A minibinder against a YgjP-like metallopeptidase domain

An aspartate projects from a helix of the target, a YgjP-like metallopeptidase domain-containing protein from Alphaproteobacteria, and places a negative charge beside a nonpolar patch of valine, proline and methionine. The site continues along a strand with accessible backbone groups and into a region rich in arginine. A helical minibinder of 71 residues lies across this surface. The structures and binding outcomes described here are all computational estimates, and none has been measured.

Target sequence: MVSVELYAHRPSGSDLIEAQLEGWYKDRARGQFTARLVACADRFPDPQAIMPTGVIVRQMSARWGSMSAGGRLVLNRRLVQAAPHEIDCVIVHELCHRVHHHHGPEFYKLLTRIMPDWTKRKVSLEKRLV

Starting binder sequence: VEKARRIFEDSQRKFAGYLRRLRRARRRIAASGVMTPEDEREDDDLESSVVTNRAVAAKFRRRFEAAVAAA

Folding the sequences together gives this model.
């Protein structure tokens, strides 16, 4: 059976440059985001319970972060340009999803308890990078 | 103190486990001389877990050491 992941484009010079830049962003960003992750987990009553298995940096078009099926925290590479308190807002949001899957009242109650100023940080992030 | 020790020891085991898996994968690739797309993804995932769990273990080590000092 042929898998859809066998479909591939041959890289060009522009594609190779983009791959190098993505690698550099990923390497630099992973260290910073890991430090922020460890700090953000401390805000929670049981940091071990919500700790992801790893941090992945990716180019993302529609969101700042997500949680992968394998429990890895995926963060938008553009966040390297954000202030630490803005990065923290994205991370805490995703860690709350380890507790509450949906954006319902319980999710927002937890988010507000962990990070009371999260709305202000979200606005700040949007002004900086949008 | 005992809770802090258990948490640190768990985090150290996770780090060591990911590190062993990464090293094994890299030895297999070096022996074969070929890195498939699946090998690349595995290496990236394992390295991300090694980096993260090293930082987590270091943090919980400091918490354990602080708990010992406070007792």
């Amino acid at each position: 059976m042929v898998s859809v992941e066998l479909y591939a484009h041959r890289p060009s010079g522009s594609d190779l440059i983009e791959a190098q830049l993505e690698g550099w962003y990923k390497d630099r960003a992973r260290g910073q985001f890991t430090a922020r992750l460890v700090a953000c987990a401390d805000r929670f009553p049981d940091p071990q319970a919500i700790m992801p298995t790893g941090v992945i940096v990716r180019q993302m078009s529609a969101r700042w972060g997500s949680m992968s099926a394998g429990g890895r925290l995926v963060l938008n590479r553009r966040l390297v340009q954000a202030a630490p308190h803005e990065i923290d807002c994205v991370i805490v949001h995703e860690l709350c999803h380890r507790v509450h899957h949906h954006h319902g009242p319980e999710f927002y109650k937890l988010l507000t308890r962990i990070m009371p100023d999260w709305t202000k940080r979200k606005v700040s992030l949007e002004k900086r990078l949008v | 103190v005992e809770k802090a020790r258990r948490i640190f020891e768990d985090s150290q085991r996770k780090f060591a486990g990911y590190l062993r898996r990464l090293r094994r994968a890299r030895r297999r690739i070096a022996a074969s001389g070929v890195m498939t797309p699946e090998d690349e993804r595995e290496d990236d995932d394992l390295e991300s877990s090694v980096v993260t769990n090293r930082a987590v273990a270091a943090k919980f080590r400091r918490r354990f050491e602080a708990a010992v000092a406070a007792a």

The binder's second helix makes most of the initial contacts. Its Asp44, Asp45 and Glu47 face the target's basic residues, its Ser49, Thr52 and Asn53 hydrogen-bond to the strand backbone, and its Lys59 and Arg63 pair with the target aspartate, Asp42. Each mutant is made from the working design, the best sequence so far, and is compared with it.

The first substitution, F15H, replaces a phenylalanine in the binder's first helix that has no lasting contact with the target. Predicted binding holds at about the same level. The histidine makes no lasting contact either, which probably explains why a more polar ring is tolerated. The starting sequence remains the working design.

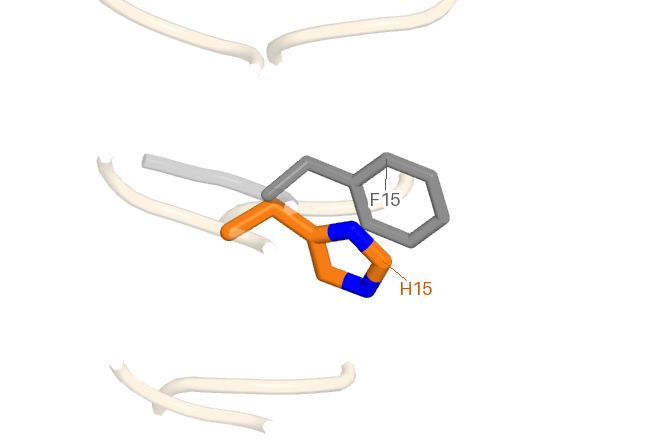
F15H, with the old side chain in gray and the new one in orange; target residues, blue in these close-ups, are here too distant to be drawn. Here and below, any dashes link polar atoms that lie close in one sampled model; the text goes by what most predictions agree on, which may be fewer bonds.

T52N alters a threonine in the second helix that rests against target Gly54 and hydrogen-bonds to the backbone of Val55. Introduced into the working design, it produces a loss in predicted binding. The mutant cannot be placed reliably on the target, so its contacts are unknown. Asparagine can also form hydrogen bonds, but its polar atoms lie farther from the helix and may not suit so close an approach to the strand. Thr52 stays.

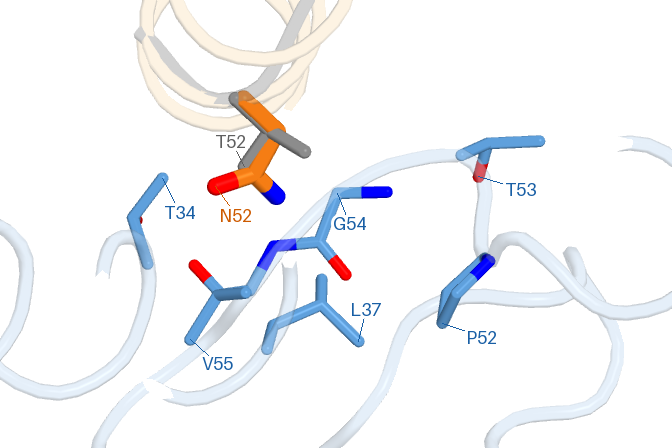
T52N, superimposed on the working design's pose, with target Thr34, Leu37 and Pro52 through Val55.

Y18L replaces a first-helix tyrosine that only grazes target Thr53. For this mutant, the computed strength of binding shrinks, and no dependable bound arrangement emerges. So slight a contact hardly explains the loss, although the ring may help support the binder's own helices. The tyrosine is retained.

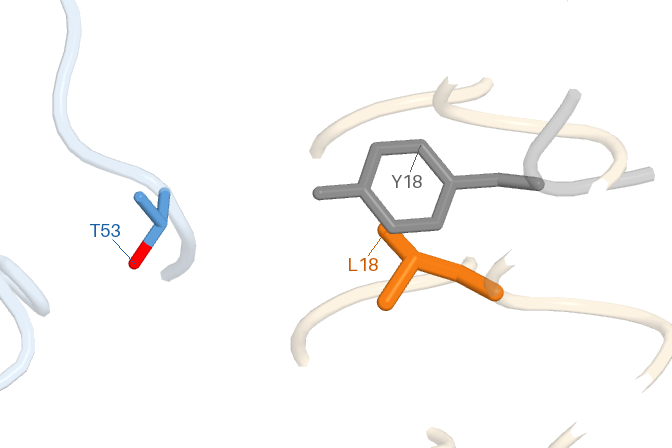
Y18L beside target Thr53.

R41Y/D44R changes the second helix at Arg41, which has no stable target contact, and at Asp44, which forms a salt bridge with target Lys26. Put simply, the pair is predicted to make the binder stick less tightly. The new contacts are uncertain. Reversing a negative charge near target Lys26 and Arg30 could cause repulsion, but that effect cannot be separated from the effect of the tyrosine. Neither substitution is kept.

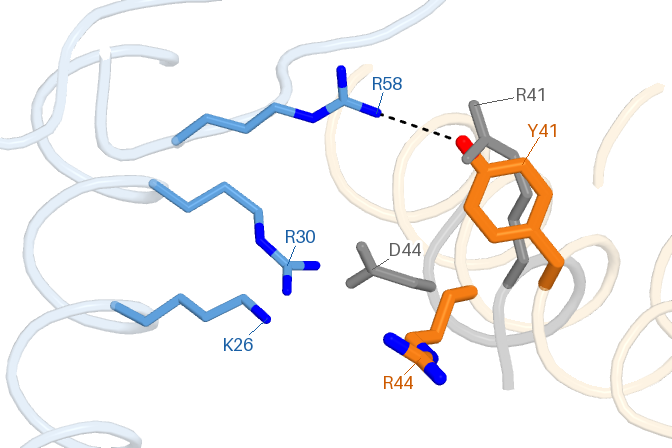
R41Y/D44R with target Lys26, Arg30 and Arg58.

It is D10H that comes next, at a first-helix aspartate that lightly brushes target Gln48, and modelled binding holds. Histidine brushes the same glutamine, suggesting that either polar side chain can serve at this marginal contact. The working design keeps Asp10.

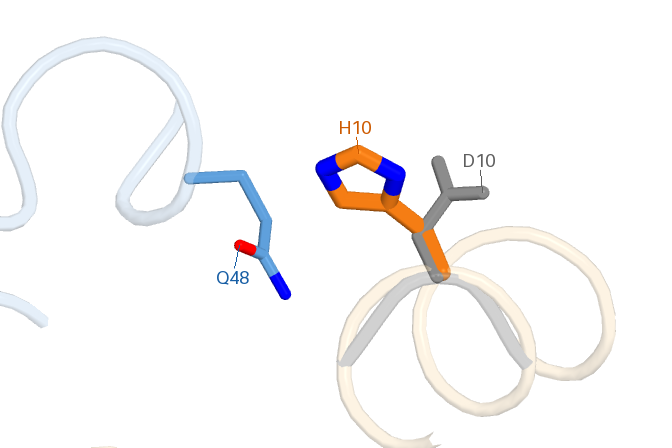
D10H near target Gln48, with the earlier binder superimposed on the mutant's pose.

R41Y/V51L combines the tyrosine at binder position 41 with a change to Val51, which lies against target Arg30. In the working design, these substitutions produce a loss in computed binding, and the mutant's position on the target is unresolved. Leucine may fit less well than the compact valine. However, both mutants containing R41Y fare worse, so the tyrosine could equally be responsible. The pair is set aside.

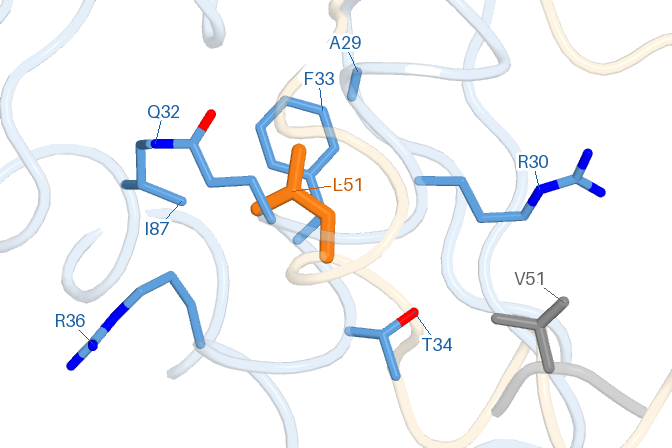
V51L from R41Y/V51L, superimposed on the working design's pose, with target residues including Arg30, Phe33 and Thr34.

K59A shortens a second-helix lysine that lies against target Val38 and Asp42 and forms a salt bridge with the latter. For this mutant, the predicted strength of binding persists. Alanine still touches Val38, but the salt bridge disappears, as does the one between binder Asp44 and target Lys26. The lysine's charge apparently brings little net benefit, as is common for exposed ion pairs that compete with water. The working design is unchanged.

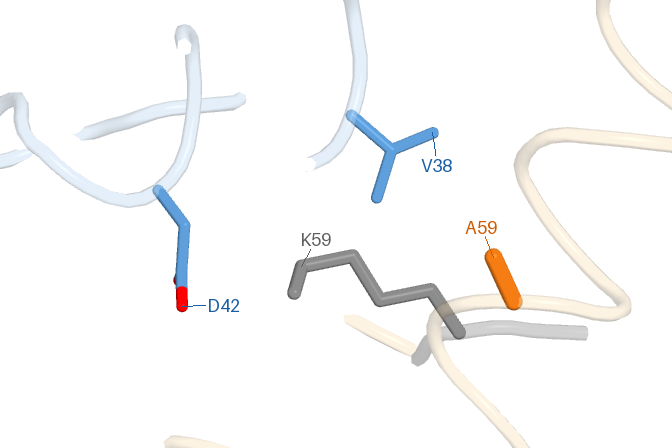
K59A with target Val38 and Asp42.

K59R exchanges the same lysine for a different positive side chain. Put simply, the binder is expected to stick much as before. Arginine preserves the contact with target Val38 and the salt bridge to Asp42, so its broader charged group seems to offer nothing new. It is not adopted.

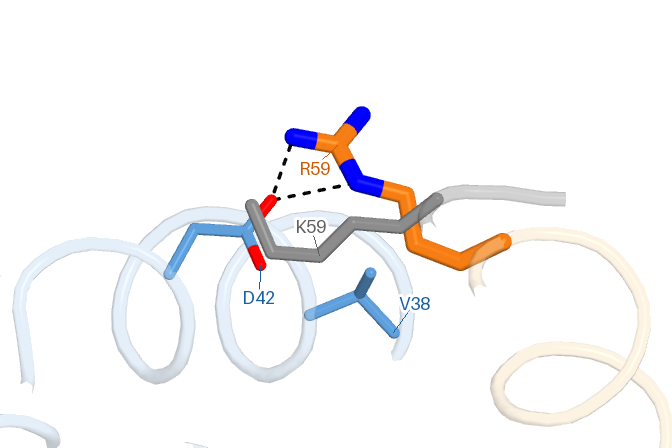
K59R with target Val38 and Asp42.

With K59Y, it is an aromatic ring that takes the lysine's place against target Val38 and Asp42, and predicted binding improves greatly. Tyrosine contacts both residues and hydrogen-bonds to Asp42, while the neighboring binder Phe60 gains contact with target Pro47. Since alanine and arginine each make little difference, the advantage probably comes from a rigid ring that covers nonpolar surface while presenting a hydroxyl to the carboxylate. This mutant becomes the working design.

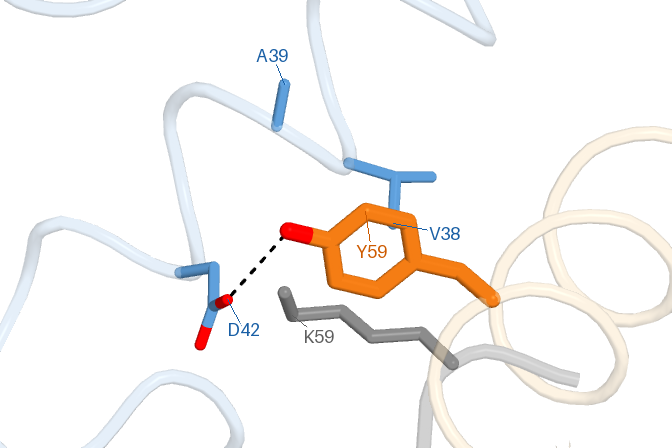
K59Y with target Val38, Ala39 and Asp42.

I7V/Y59F removes that hydroxyl and also trims Ile7, a first-helix residue resting on target Pro47 and Gln48. Introduced into the working design, the pair produces a loss in modelled binding. Val7 reaches only Gln48. Phe59 touches target Val38, Asp42, Pro47 and Met51 but cannot form the hydrogen bond. Elsewhere, binder Thr52 gains contact with target Thr53, while binder Glu47 parts from target Arg30 and binder Ser49 loses its bond to the strand. The missing hydroxyl is a plausible cause, though the smaller residue at position 7 may contribute. Neither change is carried forward.

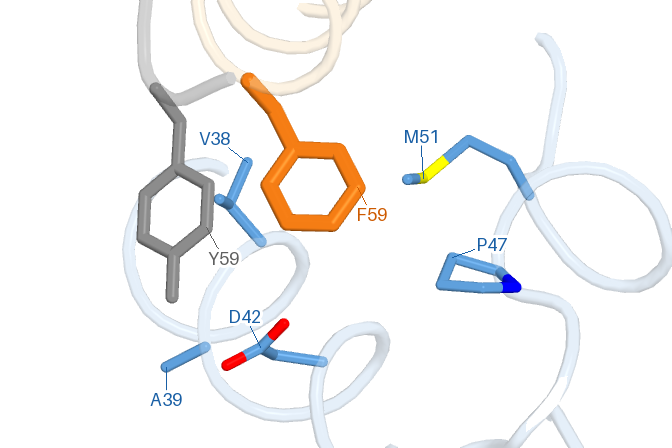
Y59F from I7V/Y59F, with target Val38, Ala39, Asp42, Pro47 and Met51.

R63L replaces the arginine one turn beyond binder Tyr59, which forms a salt bridge with target Asp42. For this mutant, the computed strength of binding shrinks sharply. Leucine finds no steady partner, and a new hydrogen bond from binder Ser48 to target Arg30 evidently does not compensate. This ion pair appears to matter much more than the original one at position 59, even though they involve the same aspartate. Arg63 stays.

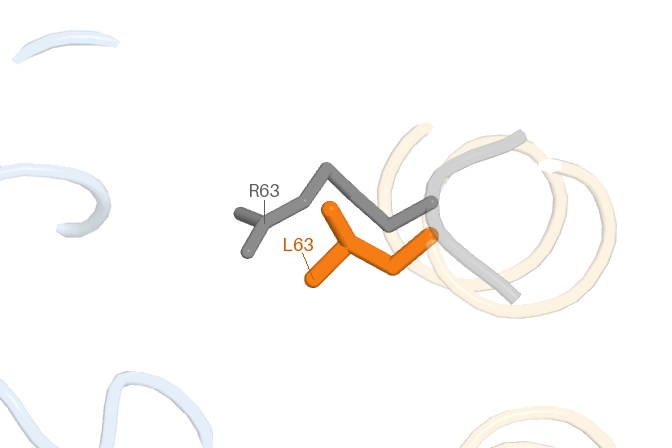
R63L, with the earlier binder superimposed on the mutant's pose and no target residue near enough to draw.

Y18F/V56F alters binder Tyr18, now grazing target Thr53 and Arg72, and binder Val56, which sits against target Met51. Put simply, the binder is predicted to stick less tightly. Phe18 has no stable target contact, whereas Phe56 reaches both Leu37 and Met51. Binder Ser49 loses its bond to the strand, and binder Phe60 leaves target Pro47. The larger residue at position 56 may displace the helix, but the loss of the Tyr18 hydroxyl could also matter. Both original residues remain.

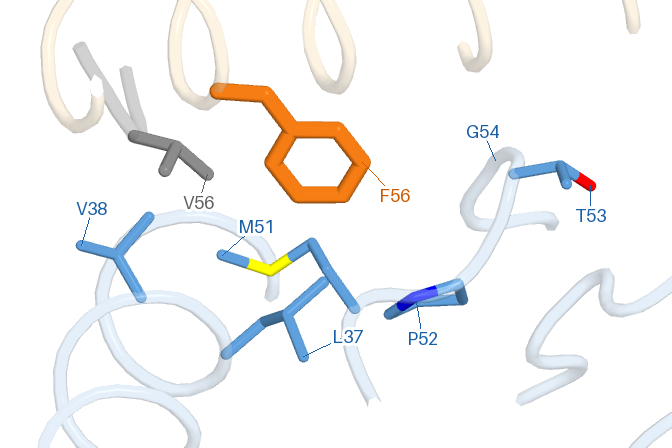
V56F from Y18F/V56F, with target Leu37, Val38 and Met51 through Gly54.

The next substitution is S49P, at a second-helix serine that hydrogen-bonds to target Arg72 and to the backbone of Thr53. Predicted binding worsens greatly, and the complex has no trustworthy geometry. Proline lacks both the serine hydroxyl and the backbone amide hydrogen that a regular helix uses, so it probably removes the bonds and distorts their support. The serine is kept.

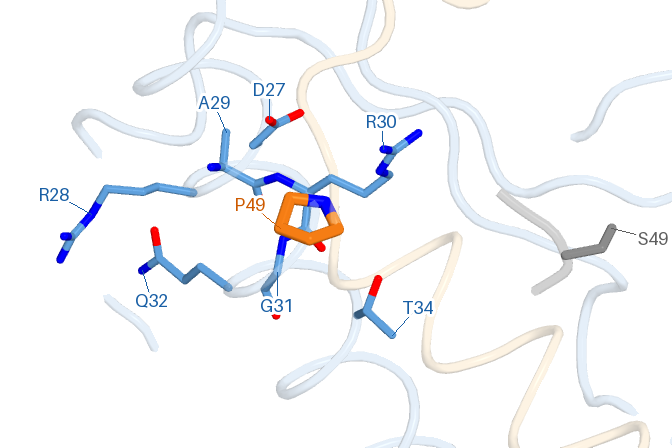
S49P, superimposed on the working design's pose, with target Asp27 through Gln32 and Thr34.

D10I returns to binder Asp10, which in the present working design hydrogen-bonds to target Gln48. Introduced here, it produces a large loss in computed binding and leaves the binder without a reliable placement. Histidine is tolerated at this position in the starting sequence, so negative charge itself may be unnecessary. A nonpolar, branched side chain may simply be a poor neighbor for the glutamine amide, although the two substitutions are tested in different backgrounds. Asp10 is retained.

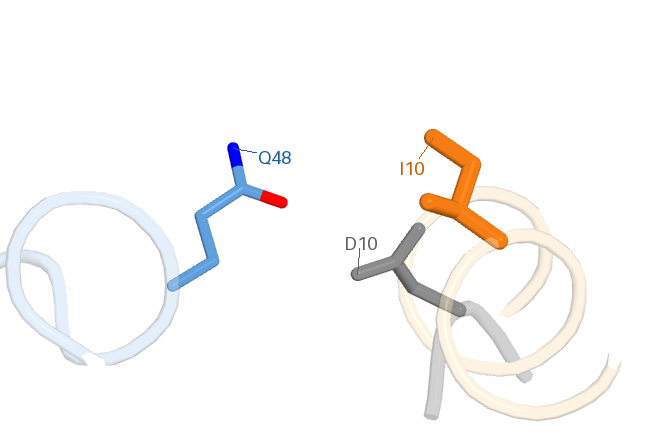
D10I near target Gln48.

I7T/S48G changes both helices. Binder Ile7 rests on target Pro47 and Gln48, while binder Ser48 lies against target Gly54 and hydrogen-bonds to Arg72. For this mutant, the predicted strength of binding grows. Thr7 stays against Gln48 and adds a hydrogen bond to it, and Gly48 only skims target Arg30, Gly54 and Val55. Binder Asp45 gains a salt bridge to target Arg58, as binder Glu47 loses its packing and salt bridge with Arg30. Threonine offers a hydroxyl that isoleucine and valine lack, and glycine may let the helix settle differently against the strand, but neither can be credited alone. Both enter the working design.

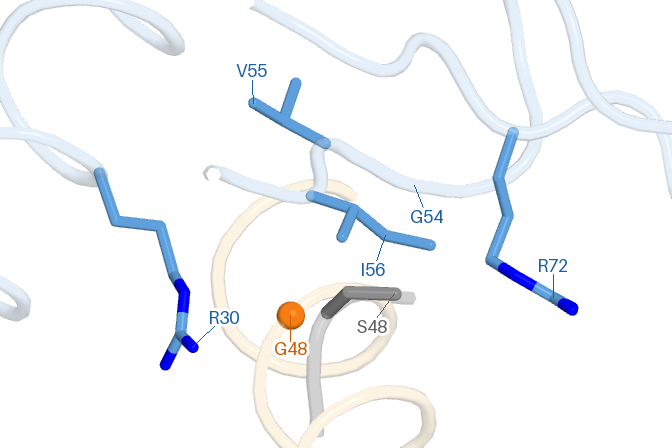
S48G from I7T/S48G, with target Arg30, Gly54, Val55, Ile56 and Arg72.

N53M replaces a second-helix asparagine that hydrogen-bonds to the backbone of target Thr53. Put simply, it is predicted to make the binder stick more tightly. Methionine gives up the bond and lies against Thr53, and binder Tyr18 now settles against that threonine too. Close packing by a flexible, nonpolar side chain seems to be worth more here than a hydrogen bond that water could also supply. Met53 is carried forward.

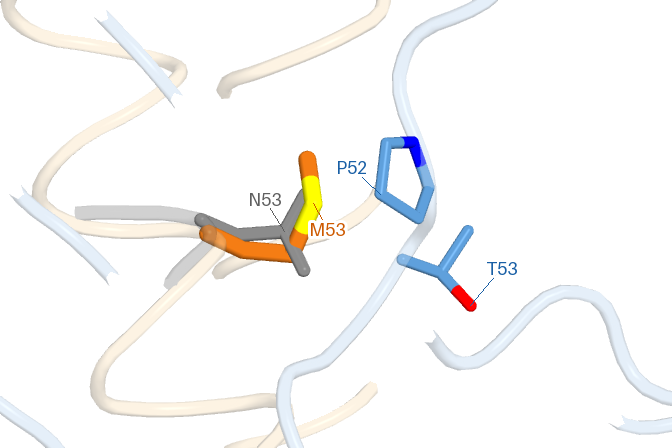
N53M with target Pro52 and Thr53.

In M35R, it is a loop methionine of the binder that changes, one with no persistent target contact. Modelled binding holds. The arginine likewise finds no partner, so its charge probably lies too far from the interface to matter. The working design keeps Met35.

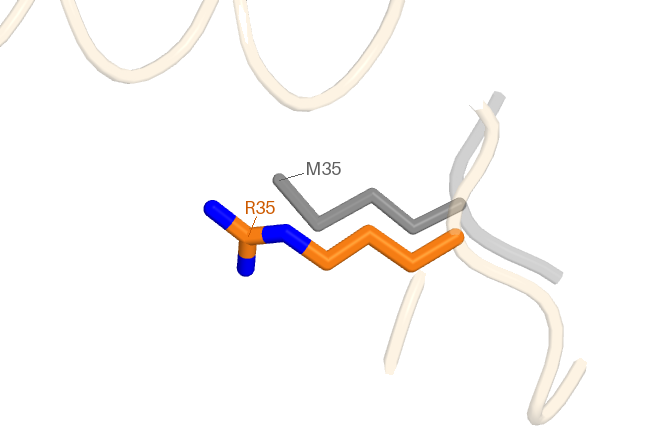
M35R, with no target residue near enough to draw.

T52I revisits the binder threonine that lies on target Gly54 and bonds to the Val55 backbone. Introduced into the working design, it produces a large loss in predicted binding. Isoleucine touches target Thr34 and Val55 but makes no hydrogen bond. Binder Ser49 also loses its bond to the strand, and binder Val51 leaves target Arg30. Asparagine retains polarity and isoleucine retains branching, yet both fare worse, which suggests that this position needs a hydroxyl on a compact side chain. Thr52 remains.

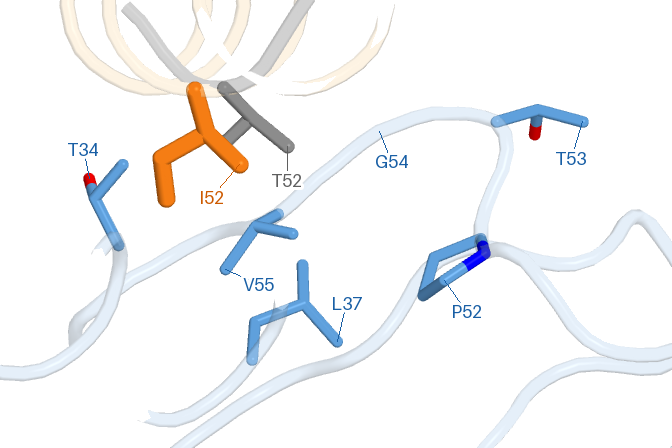
T52I with target Thr34, Leu37 and Pro52 through Val55.

S32K replaces a first-helix serine that does not steadily touch the target. For this mutant, the computed strength of binding persists. Lysine also makes no lasting contact, consistent with a position outside the interface, and it is not adopted.

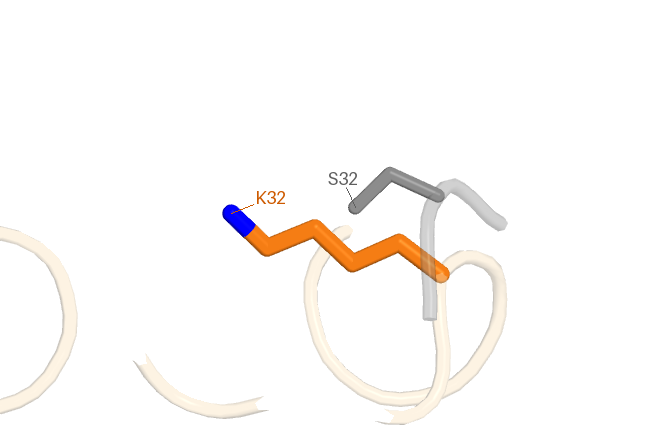
S32K, with no target residue near enough to draw.

The best design overall carries I7T/S48G/N53M/K59Y. It is predicted to bind far better than the starting sequence, and its interface is modelled with confidence.

Final binder sequence: VEKARRTFEDSQRKFAGYLRRLRRARRRIAASGVMTPEDEREDDDLEGSVVTMRAVAAYFRRRFEAAVAAA

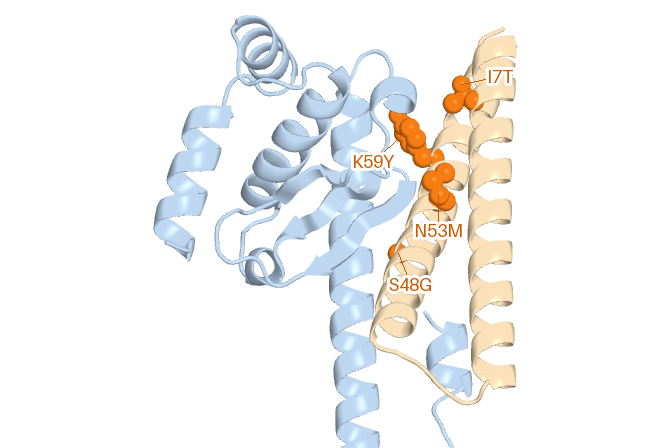
The final complex, with the target in pale blue, the binder in pale orange and the side chains that differ from the start as orange spheres.

Around target Asp42, the predictions favor a binder that satisfies the carboxylate and covers the nonpolar patch beside it. Binder Tyr59 does both, bonding to Asp42 while lying against Val38, Pro47 and Met51. Binder Arg63 supplies the salt bridge, and Val56 and Phe60 extend the nonpolar contact. Along the target strand, the favored binder residues are the small hydroxyl-bearing Ser49 and Thr52, which bond to the backbone, together with Met53 and Tyr18 against target Thr53. Near target Gln48, the predictions favor a polar residue at binder position 10 and threonine at position 7, the latter tested only alongside Gly48. The binder's acidic Asp44 and Asp45 complement target Lys26, Arg30 and Arg58.

The predictions weigh most heavily against proline at binder position 49 and against the aliphatic replacements tried for Asp10, Thr52 and Arg63. They also disfavor asparagine at 52 and leucine at 18. A positive charge at 44, larger side chains at 51 or 56, and removal of the Tyr59 hydroxyl are less certain liabilities, because each is tested only in combination with another substitution.